User: The target is a putative uroporphyrin-III C-methyltransferase from Lactobacillales, and the binder is a nanobody.

Target sequence: MTKIKLVRIYEHEQPAGYRILVDRLWPRGKSKKDANLDEWVKEIGPSTELRKWFNHDDTKYPEFRQKYIAELEHNPVTVSFVTRVKDELAKQDVLFLYGAKNKEHNQAVVLKEYVEQRL

Starting nanobody: QVQLVESGGGLVRTGGSLRLSCAASGSISDDFTAKWYRQAPGLQREWIATIRNSGSTSYASSVEGRFTGSRENEETVYLYLNNLEPEDTAVYYCEVRIWSDFESYWGQGTQVTVSS

Predicted complex (target, then binder):
């Protein structure tokens, strides 16, 4: 059974799968060659306004989650993104790559939960 | 819109080689990932190769070691078919996925026929 995996782009070991970078900003210190992406879908990431408001404050994570879900529901690329992930899951694991240091409280966690509910 | 044209197919004997190309008719100014597929009569389209933006490649086990994908420029992708076998007979298709564009762009296909 294929699955969506969250992979921090800076991890030493990277599992096999369809590699989608889901950060709005390019991760510092990575070249496109080293990132070895199948896609960069920056438009699916949280808005600049939402990122600045969150400011890595974990106490805001529950509210960040609600705000980001609201952005996803009004984002014109969301349906296409979910469809792309569904199509690739028929073939292989799909990796949501992200740069944030906090592996438990980041936007990729929210995005994975969001997409899984719509598969 | 981007139009893709495959070429390079033909009739070849077992053990022979061909070079397929996939060329864009429009400008591809953004990053993209290319994929190659094939479809034999009566079968489903089969993925055979991926050529990523980085230049790295992945292959289906049925063709690994015999087929090589490459990108020579921003608008043309190749698939080198070596040591061809009759089982490789199929229509070969390319797909281009432009990053940030969720449409898949496909070529018309090019026929490869391998005779004994």
């Amino acid at each position: 059974m294929t699955k969506i995996k969250l992979v921090r782009i800076y991890e030493h070991e990277q599992p096999a799968g369809y590699r989608i970078l889901v950060d709005r900003l390019w991760p510092r210190g990575k070249s496109k060659k080293d990132a070895n992406l199948d896609e960069w879908v920056k438009e699916i990431g949280p808005s600049t306004e939402l990122r600045k408001w969150f400011n890595h404050d974990d106490t805001k994570y529950p509210e960040f989650r609600q705000k980001y879900i609201a952005e996803l529901e009004h984002n014109p690329v969301t349906v296409s993104f979910v469809t792309r992930v569904k199509d690739e899951l028929a073939k292989q694991d799909v990796l949501f790559l992200y740069g944030a240091k906090n592996k438990e409280h980041n936007q990729a966690v929210v995005l994975k939960e969001y997409v899984e509910q719509r598969l | 819109q981007v139009q893709l044209v495959e070429s390079g197919g033909g009739l070849v004997r077992t053990g022979g080689s061909l070079r397929l190309s996939c060329a864009a008719s429009g400008s591809i100014s953004d990053d993209f990932t290319a994929k190659w597929y094939r479809q034999a009569p009566g079968l489903q389209r089969e993925w055979i190769a991926t050529i990523r933006n980085s230049g790295s490649t992945s292959y289906a086990s049925s063709v690994e070691g015999r087929f090589t994908g490459s990108r020579e420029n921003e608008e043309t992708v190749y698939l080198y078919l070596n040591n061809l076998e009759p089982e490789d007979t199929a229509v070969y298709y390319c797909e281009v996925r432009i990053w940030s564009d969720f449409e898949s762009y496909w070529g018309q296909g090019t026929q490869v026929t391998v005779s004994s």

Where is the site?

Reply: It centers on the target's stretch from Lys32 to Lys42, largely a loop, together with neighboring strand residues and a helical face running from Val77 to Lys91. The nanobody approaches it with its three binding loops, CDR1, CDR2 and CDR3. All structures and binding effects here are computed predictions, not experimental measurements. Numbering is sequential along each chain and follows no antibody scheme.

User: What happens with the binder swap Ser100 to Pro?

Reply: The design ranks far worse than the start. Ser100, in CDR3, only grazes target Trp40 and Glu43, yet with proline the nanobody cannot be placed reliably. Those light contacts do not explain the result. Proline restricts the backbone and removes its amide hydrogen, so it may disturb the loop's shape.

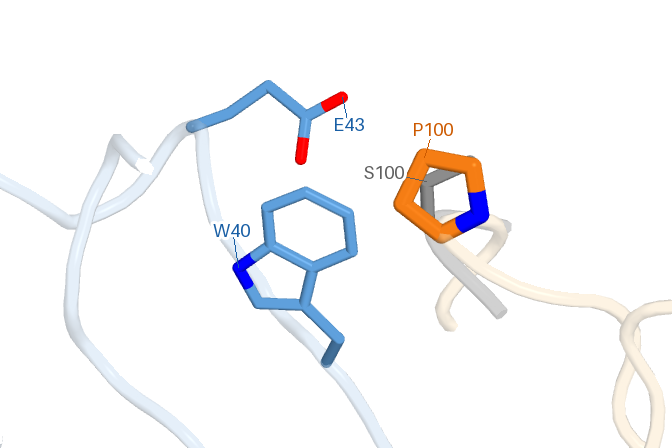
Ser100 to Pro, overlaid on the earlier pose near target Trp40 and Glu43, with the old side chain gray, the new one orange and target residues blue. Throughout, dashed lines are the polar contacts of just the one model drawn; the description keeps to bonds found in a majority of the models.

User: What about Trp99 to Gly?

Reply: Predicted affinity decreases sharply. Trp99, in CDR3, lies against target Leu37, Asp38, Glu39 and Trp40 and hydrogen-bonds to the backbone of Asp38. With glycine, no dependable binding arrangement emerges, which suggests that the broad indole ring anchors the nanobody on this loop.

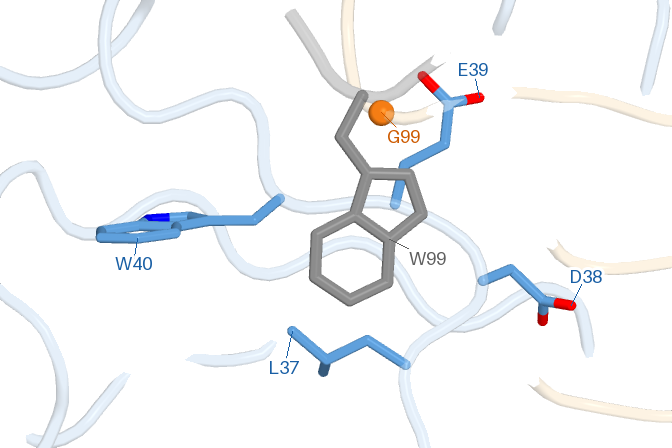
Trp99 to Gly beside target Leu37, Asp38, Glu39 and Trp40.

User: And Arg97 to Asp?

Reply: It is strongly disfavored by the calculation. Arg97, in CDR3, forms a salt bridge with target Glu88, hydrogen-bonds to Tyr18 and rests against Arg84, despite the positive charges of Arg84 and Lys91. Aspartate pairs with target Arg84 instead, but sits near the negative Glu39. Binder Lys35 takes over the links to Tyr18 and Glu88, apparently without making up for the lost arginine.

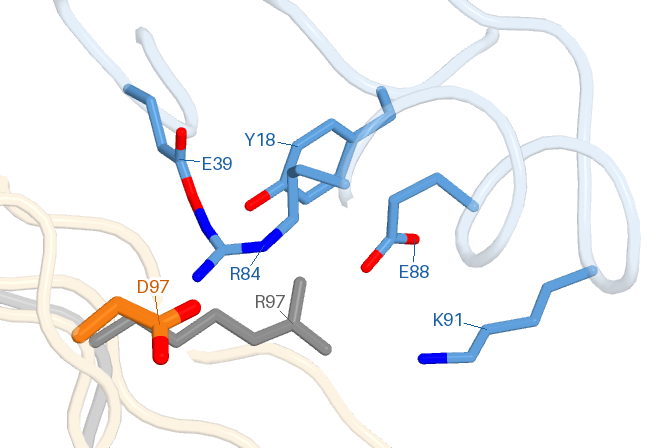
Arg97 to Asp among target Tyr18, Glu39, Arg84, Glu88 and Lys91.

User: How do Ser54 to Trp and Glu103 to Asp fare together?

Reply: This design ranks worse. Ser54, in CDR2, touches target Lys33 and Asn36 and hydrogen-bonds to the latter. Tryptophan keeps only Lys33, although binder Ser56 gains a backbone hydrogen bond to Asn36. Position 103, in CDR3, makes no lasting contact with either side chain. That points toward position 54, but the pair does not isolate it.

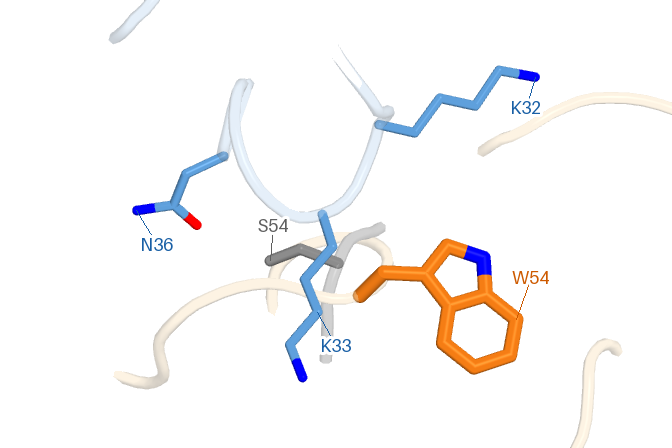
Ser54 to Trp near target Lys32, Lys33 and Asn36.

User: What does Phe102 to Trp do?

Reply: Predicted affinity decreases. Phe102, in CDR3, sits on a largely nonpolar patch of target Val41, Val77, Ser80 and Phe81, and its backbone hydrogen-bonds to Arg84. Tryptophan covers the same patch and leans on Arg84, but loses that bond. Binder Lys35 also pairs with target Glu88 while nearing the like-charged Lys91. The larger ring may push the backbone out of position.

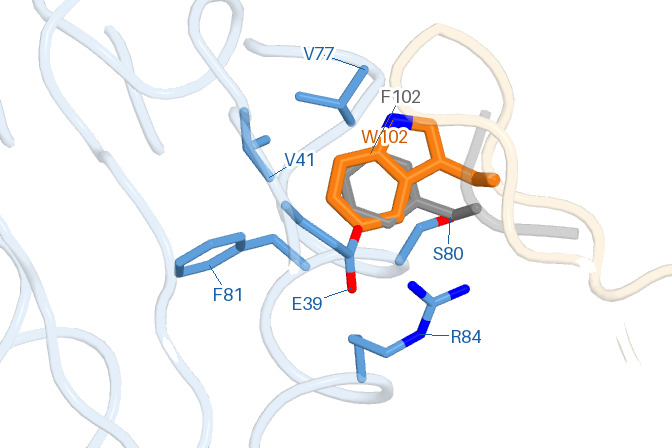
Phe102 to Trp against target Val41, Val77, Ser80, Phe81 and Arg84.

User: What about Ser54 to Gly with Arg97 to Met?

Reply: The pair ranks far worse. Gly54 loses the hydrogen bond to target Asn36 and only brushes Lys32 and Lys33. Met97 touches target Glu39 and Arg84, but gives up the Glu88 salt bridge and the Tyr18 hydrogen bond. Both swaps remove polar links, so either could contribute.

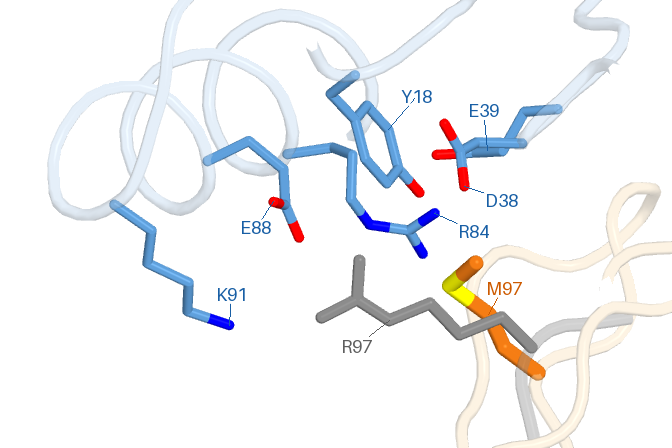
Arg97 to Met among target Tyr18, Glu39, Arg84 and Glu88.

User: And Phe102 to Glu?

Reply: It is heavily disfavored by the calculation. Phenylalanine lies across target Val41, Val77 and Phe81, whereas the glutamate design has no reliable placement. A likely reason is the cost of stripping water from a charged group to put it on a nonpolar surface.

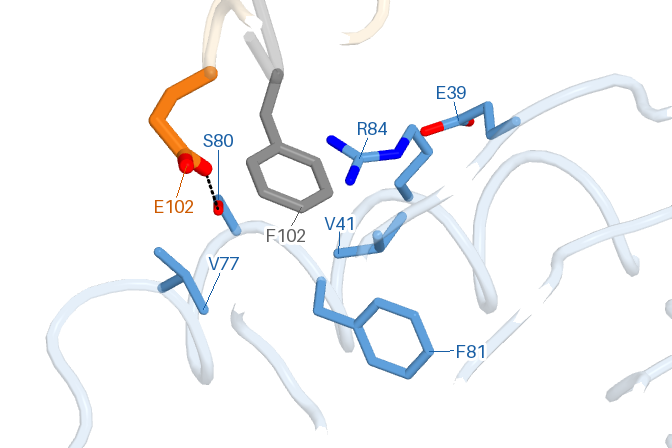
Phe102 to Glu by target Val41, Val77, Phe81 and Arg84.

User: How does Ser54 to Tyr fare?

Reply: It ranks worse, so the start remains the working design. Like tryptophan, tyrosine touches target Lys33 but loses Asn36, and a new hydrogen bond from binder Ser100 to the backbone of target Trp40 does not offset the change. An aromatic ring seems a poor trade for serine's polar contact here.

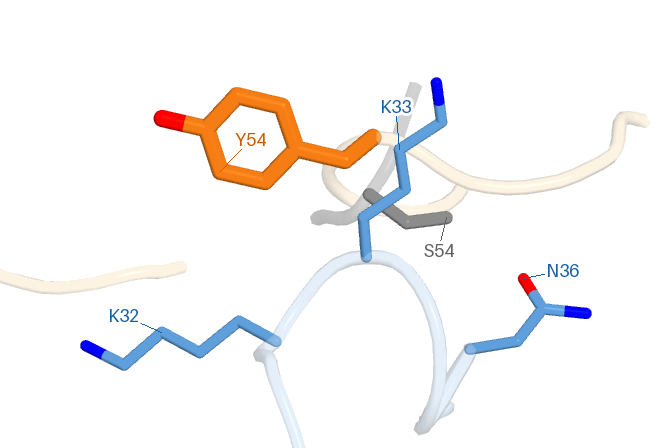
Ser54 to Tyr near target Lys32, Lys33 and Asn36.

User: What does Arg52 to Lys do?

Reply: Predicted affinity increases, and this becomes the working design. Arg52, in CDR2, touches target Asn36 and forms a salt bridge with Asp38. Lysine keeps both, fits against Asp38 and adds a hydrogen bond to the Asn36 backbone. Elsewhere, binder Phe102 gains contact with target Arg84, while binder Ser56 loses its bond to Asn36. Lysine's compact charged tip may suit this loop better, even with target Arg19 nearby.

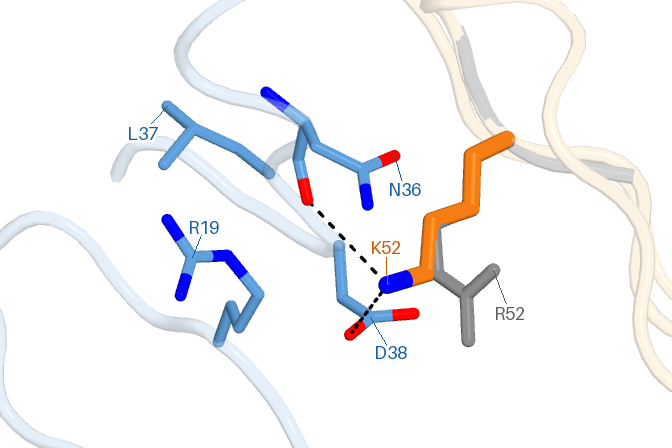
Arg52 to Lys beside target Arg19, Asn36, Leu37 and Asp38.

User: What about Phe102 to Arg?

Reply: It ranks far worse than the new working design. There, Phe102 contacts target Glu39, Val41, Ser80, Phe81 and Arg84, while arginine reaches only Val77. Binder Lys35 again pairs with target Glu88, near Lys91. A positive side chain probably fits poorly on a nonpolar patch bordered by another arginine.

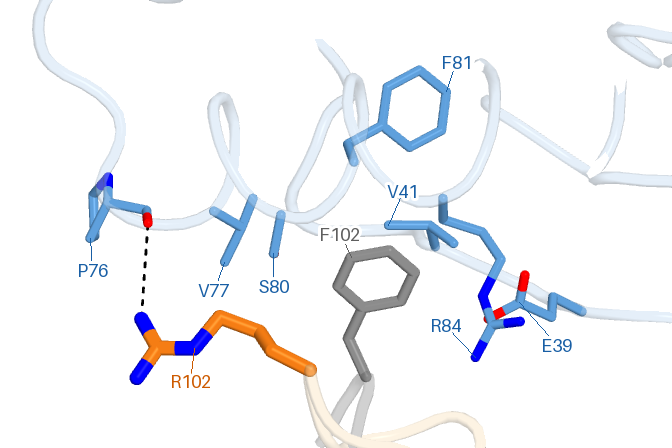
Phe102 to Arg by target Val41, Val77, Ser80, Phe81 and Arg84.

User: And Phe102 to Ser?

Reply: Predicted affinity decreases steeply. Of phenylalanine's contacts, serine retains only a faint touch on target Arg84, and binder Lys35 makes the same shift toward target Glu88 and Lys91. Serine is uncharged, so the result suggests that the patch also needs enough nonpolar bulk to cover it.

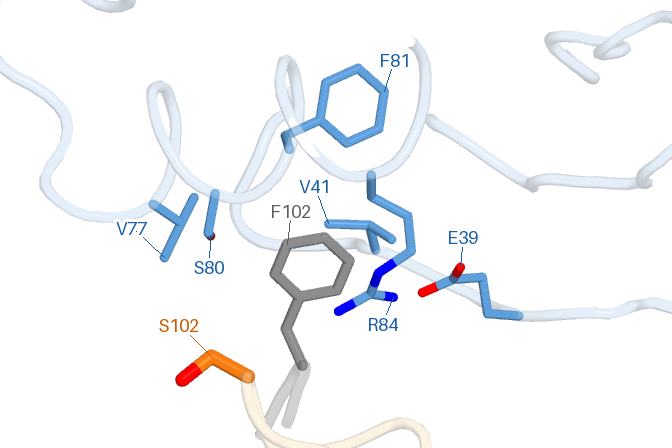
Phe102 to Ser by target Val41, Ser80, Phe81 and Arg84.

User: How do Ser54 to Lys and Ser100 to Asn fare together?

Reply: The pair is favored by the calculation, and both join the working design. Lys54 leaves target Lys33 and Asn36 to lie along Lys32, where binder Asp31 loses its close fit. Binder Ser56 now hydrogen-bonds to Asn36 through both backbone and side chain. Where Ser100 has no persistent contact, Asn100 makes a backbone-to-backbone hydrogen bond with target Trp40, touches Lys42 and bonds to its backbone. These new links plausibly help, but neither swap can be credited alone.

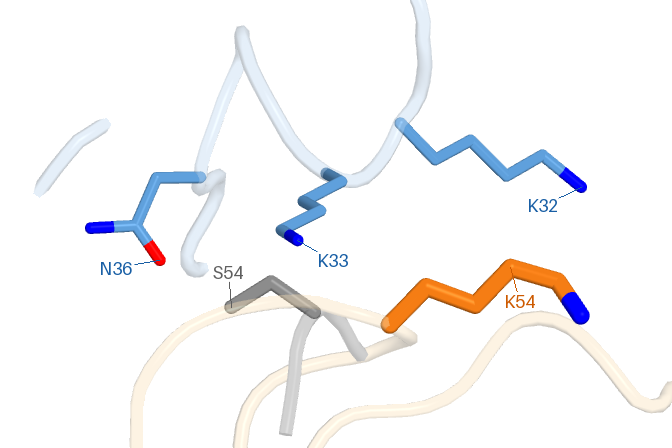
Ser54 to Lys near target Lys32, Lys33 and Asn36.

User: What does Phe102 to Leu do?

Reply: The design ranks better, and Leu102 is carried forward. Leucine gives up target Val77 but keeps Val41, Ser80, Phe81 and Arg84, including the backbone hydrogen bond to Arg84. No added contact explains the gain. A smaller, branched hydrophobic side chain may simply settle into the patch more easily.

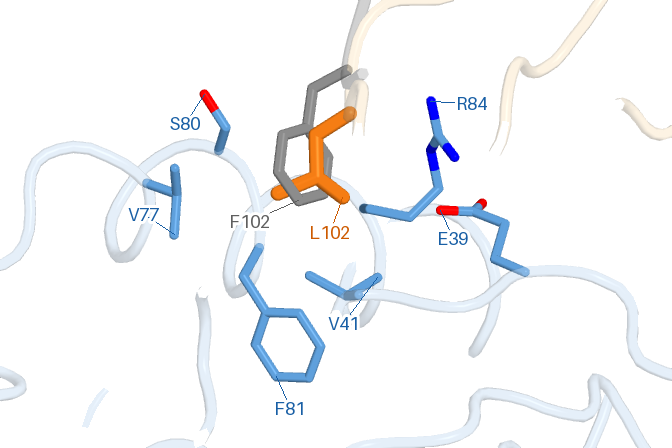
Phe102 to Leu against target Val41, Val77, Ser80, Phe81 and Arg84.

User: What about Arg97 to Lys with Leu102 to Tyr?

Reply: Together they are strongly disfavored by the calculation. The working design links Arg97 to target Tyr18 and Glu88 and seats Leu102 by Val41 and Phe81, but this design yields no trustworthy complex. Lysine may lack arginine's reach, or tyrosine's ring and hydroxyl may crowd the patch. The two effects cannot be separated.

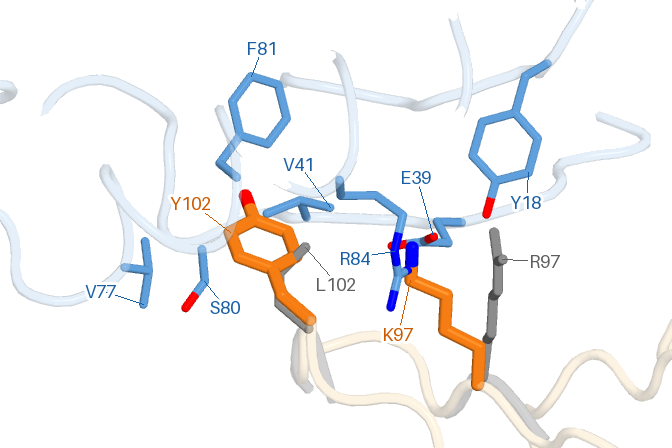
Arg97 to Lys and Leu102 to Tyr, overlaid on the earlier pose near target Tyr18, Val41, Phe81 and Arg84.

User: And Ser56 to Thr?

Reply: Predicted affinity is about unchanged, and Ser56 stays. Threonine preserves this CDR2 residue's backbone and side-chain hydrogen bonds to target Asn36 and adds some surface contact with it. The shared hydroxyl appears to do the same job, with little benefit from the extra methyl group.

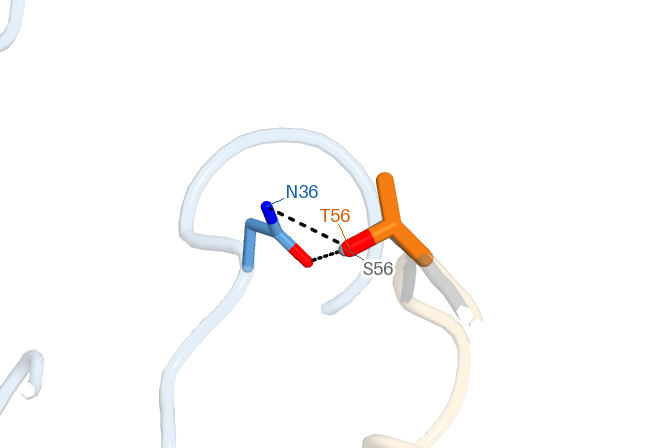
Ser56 to Thr beside target Asn36.

User: How does Gly55 to Val fare?

Reply: It ranks far worse. Gly55, in CDR2, only skims target Asn36. Valine gains contact with target Lys33, but binder Lys54 comes off target Lys32, and binder Ser56 loses its backbone bond to Asn36. Glycine probably permits a turn that the branched valine resists, so the swap displaces both neighbors.

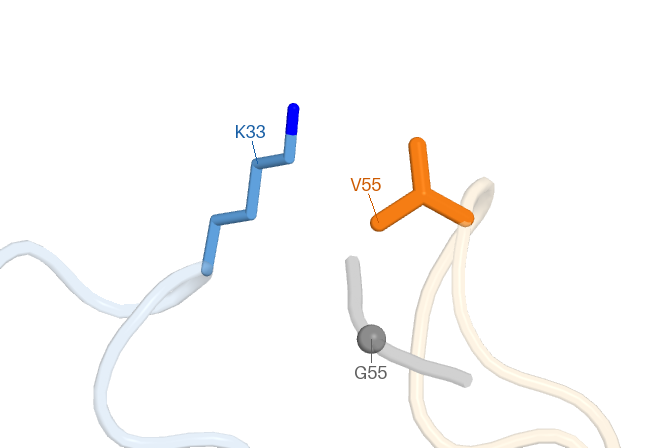
Gly55 to Val near target Lys33, with the old binder overlaid on the new pose.

User: What does Asn53 to Ser do?

Reply: The design ranks about the same, so Asn53 stays. Asparagine, in CDR2, lightly touches target Lys32 and Leu37, while serine has no stable partner. Binder Asp31 gains contact with target Lys32, and binder Lys52 with Leu37. However, binder Lys54 nears the like charge of Lys32, and Trp99 loses its bond to the target's Asp38 backbone. These shifts may roughly cancel.

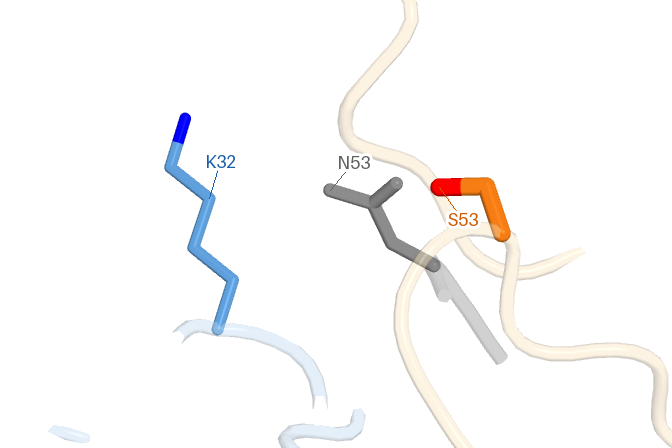
Asn53 to Ser near target Lys32.

User: Which design is best overall?

Reply: The working design carrying Arg52 to Lys, Ser54 to Lys, Ser100 to Asn and Phe102 to Leu. It ranks far better than the start, and its interface is predicted with confidence.

Final sequence: QVQLVESGGGLVRTGGSLRLSCAASGSISDDFTAKWYRQAPGLQREWIATIKNKGSTSYASSVEGRFTGSRENEETVYLYLNNLEPEDTAVYYCEVRIWNDLESYWGQGTQVTVSS

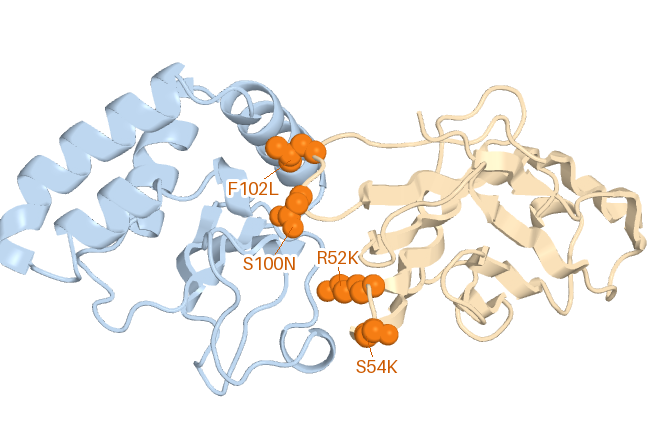
The whole final complex, with the target pale blue, the binder pale orange and the side chains that differ from the start as orange spheres.

User: What does this target want from a binder?

Reply: The predictions favor a CDR3 that spans the target's loop and helical face. Trp99 supplies a broad ring against the loop around target Leu37 to Trp40, and Arg97 reaches target Tyr18 and Glu88. Position 102 suits a medium-sized hydrophobic side chain by target Val41 and Phe81, with leucine ahead of phenylalanine and tryptophan behind both.

In CDR2, they favor Lys52 against target Asp38, glycine at 55, and serine or threonine at 56 to bond with target Asn36. Lys54 and the backbone-binding Asn100 of CDR3 are favored as a pair. In CDR1, Asp31 pairs with target Lys32 and Thr33 bonds to the Asp38 backbone, though no swap tests either.

The predictions argue against charged or small polar residues at binder position 102, glycine at 99, aspartate at 97, aromatic rings at 54, proline at 100 and valine at 55. Those last cases suggest that a residue with little target contact can still matter by shaping the loop around it.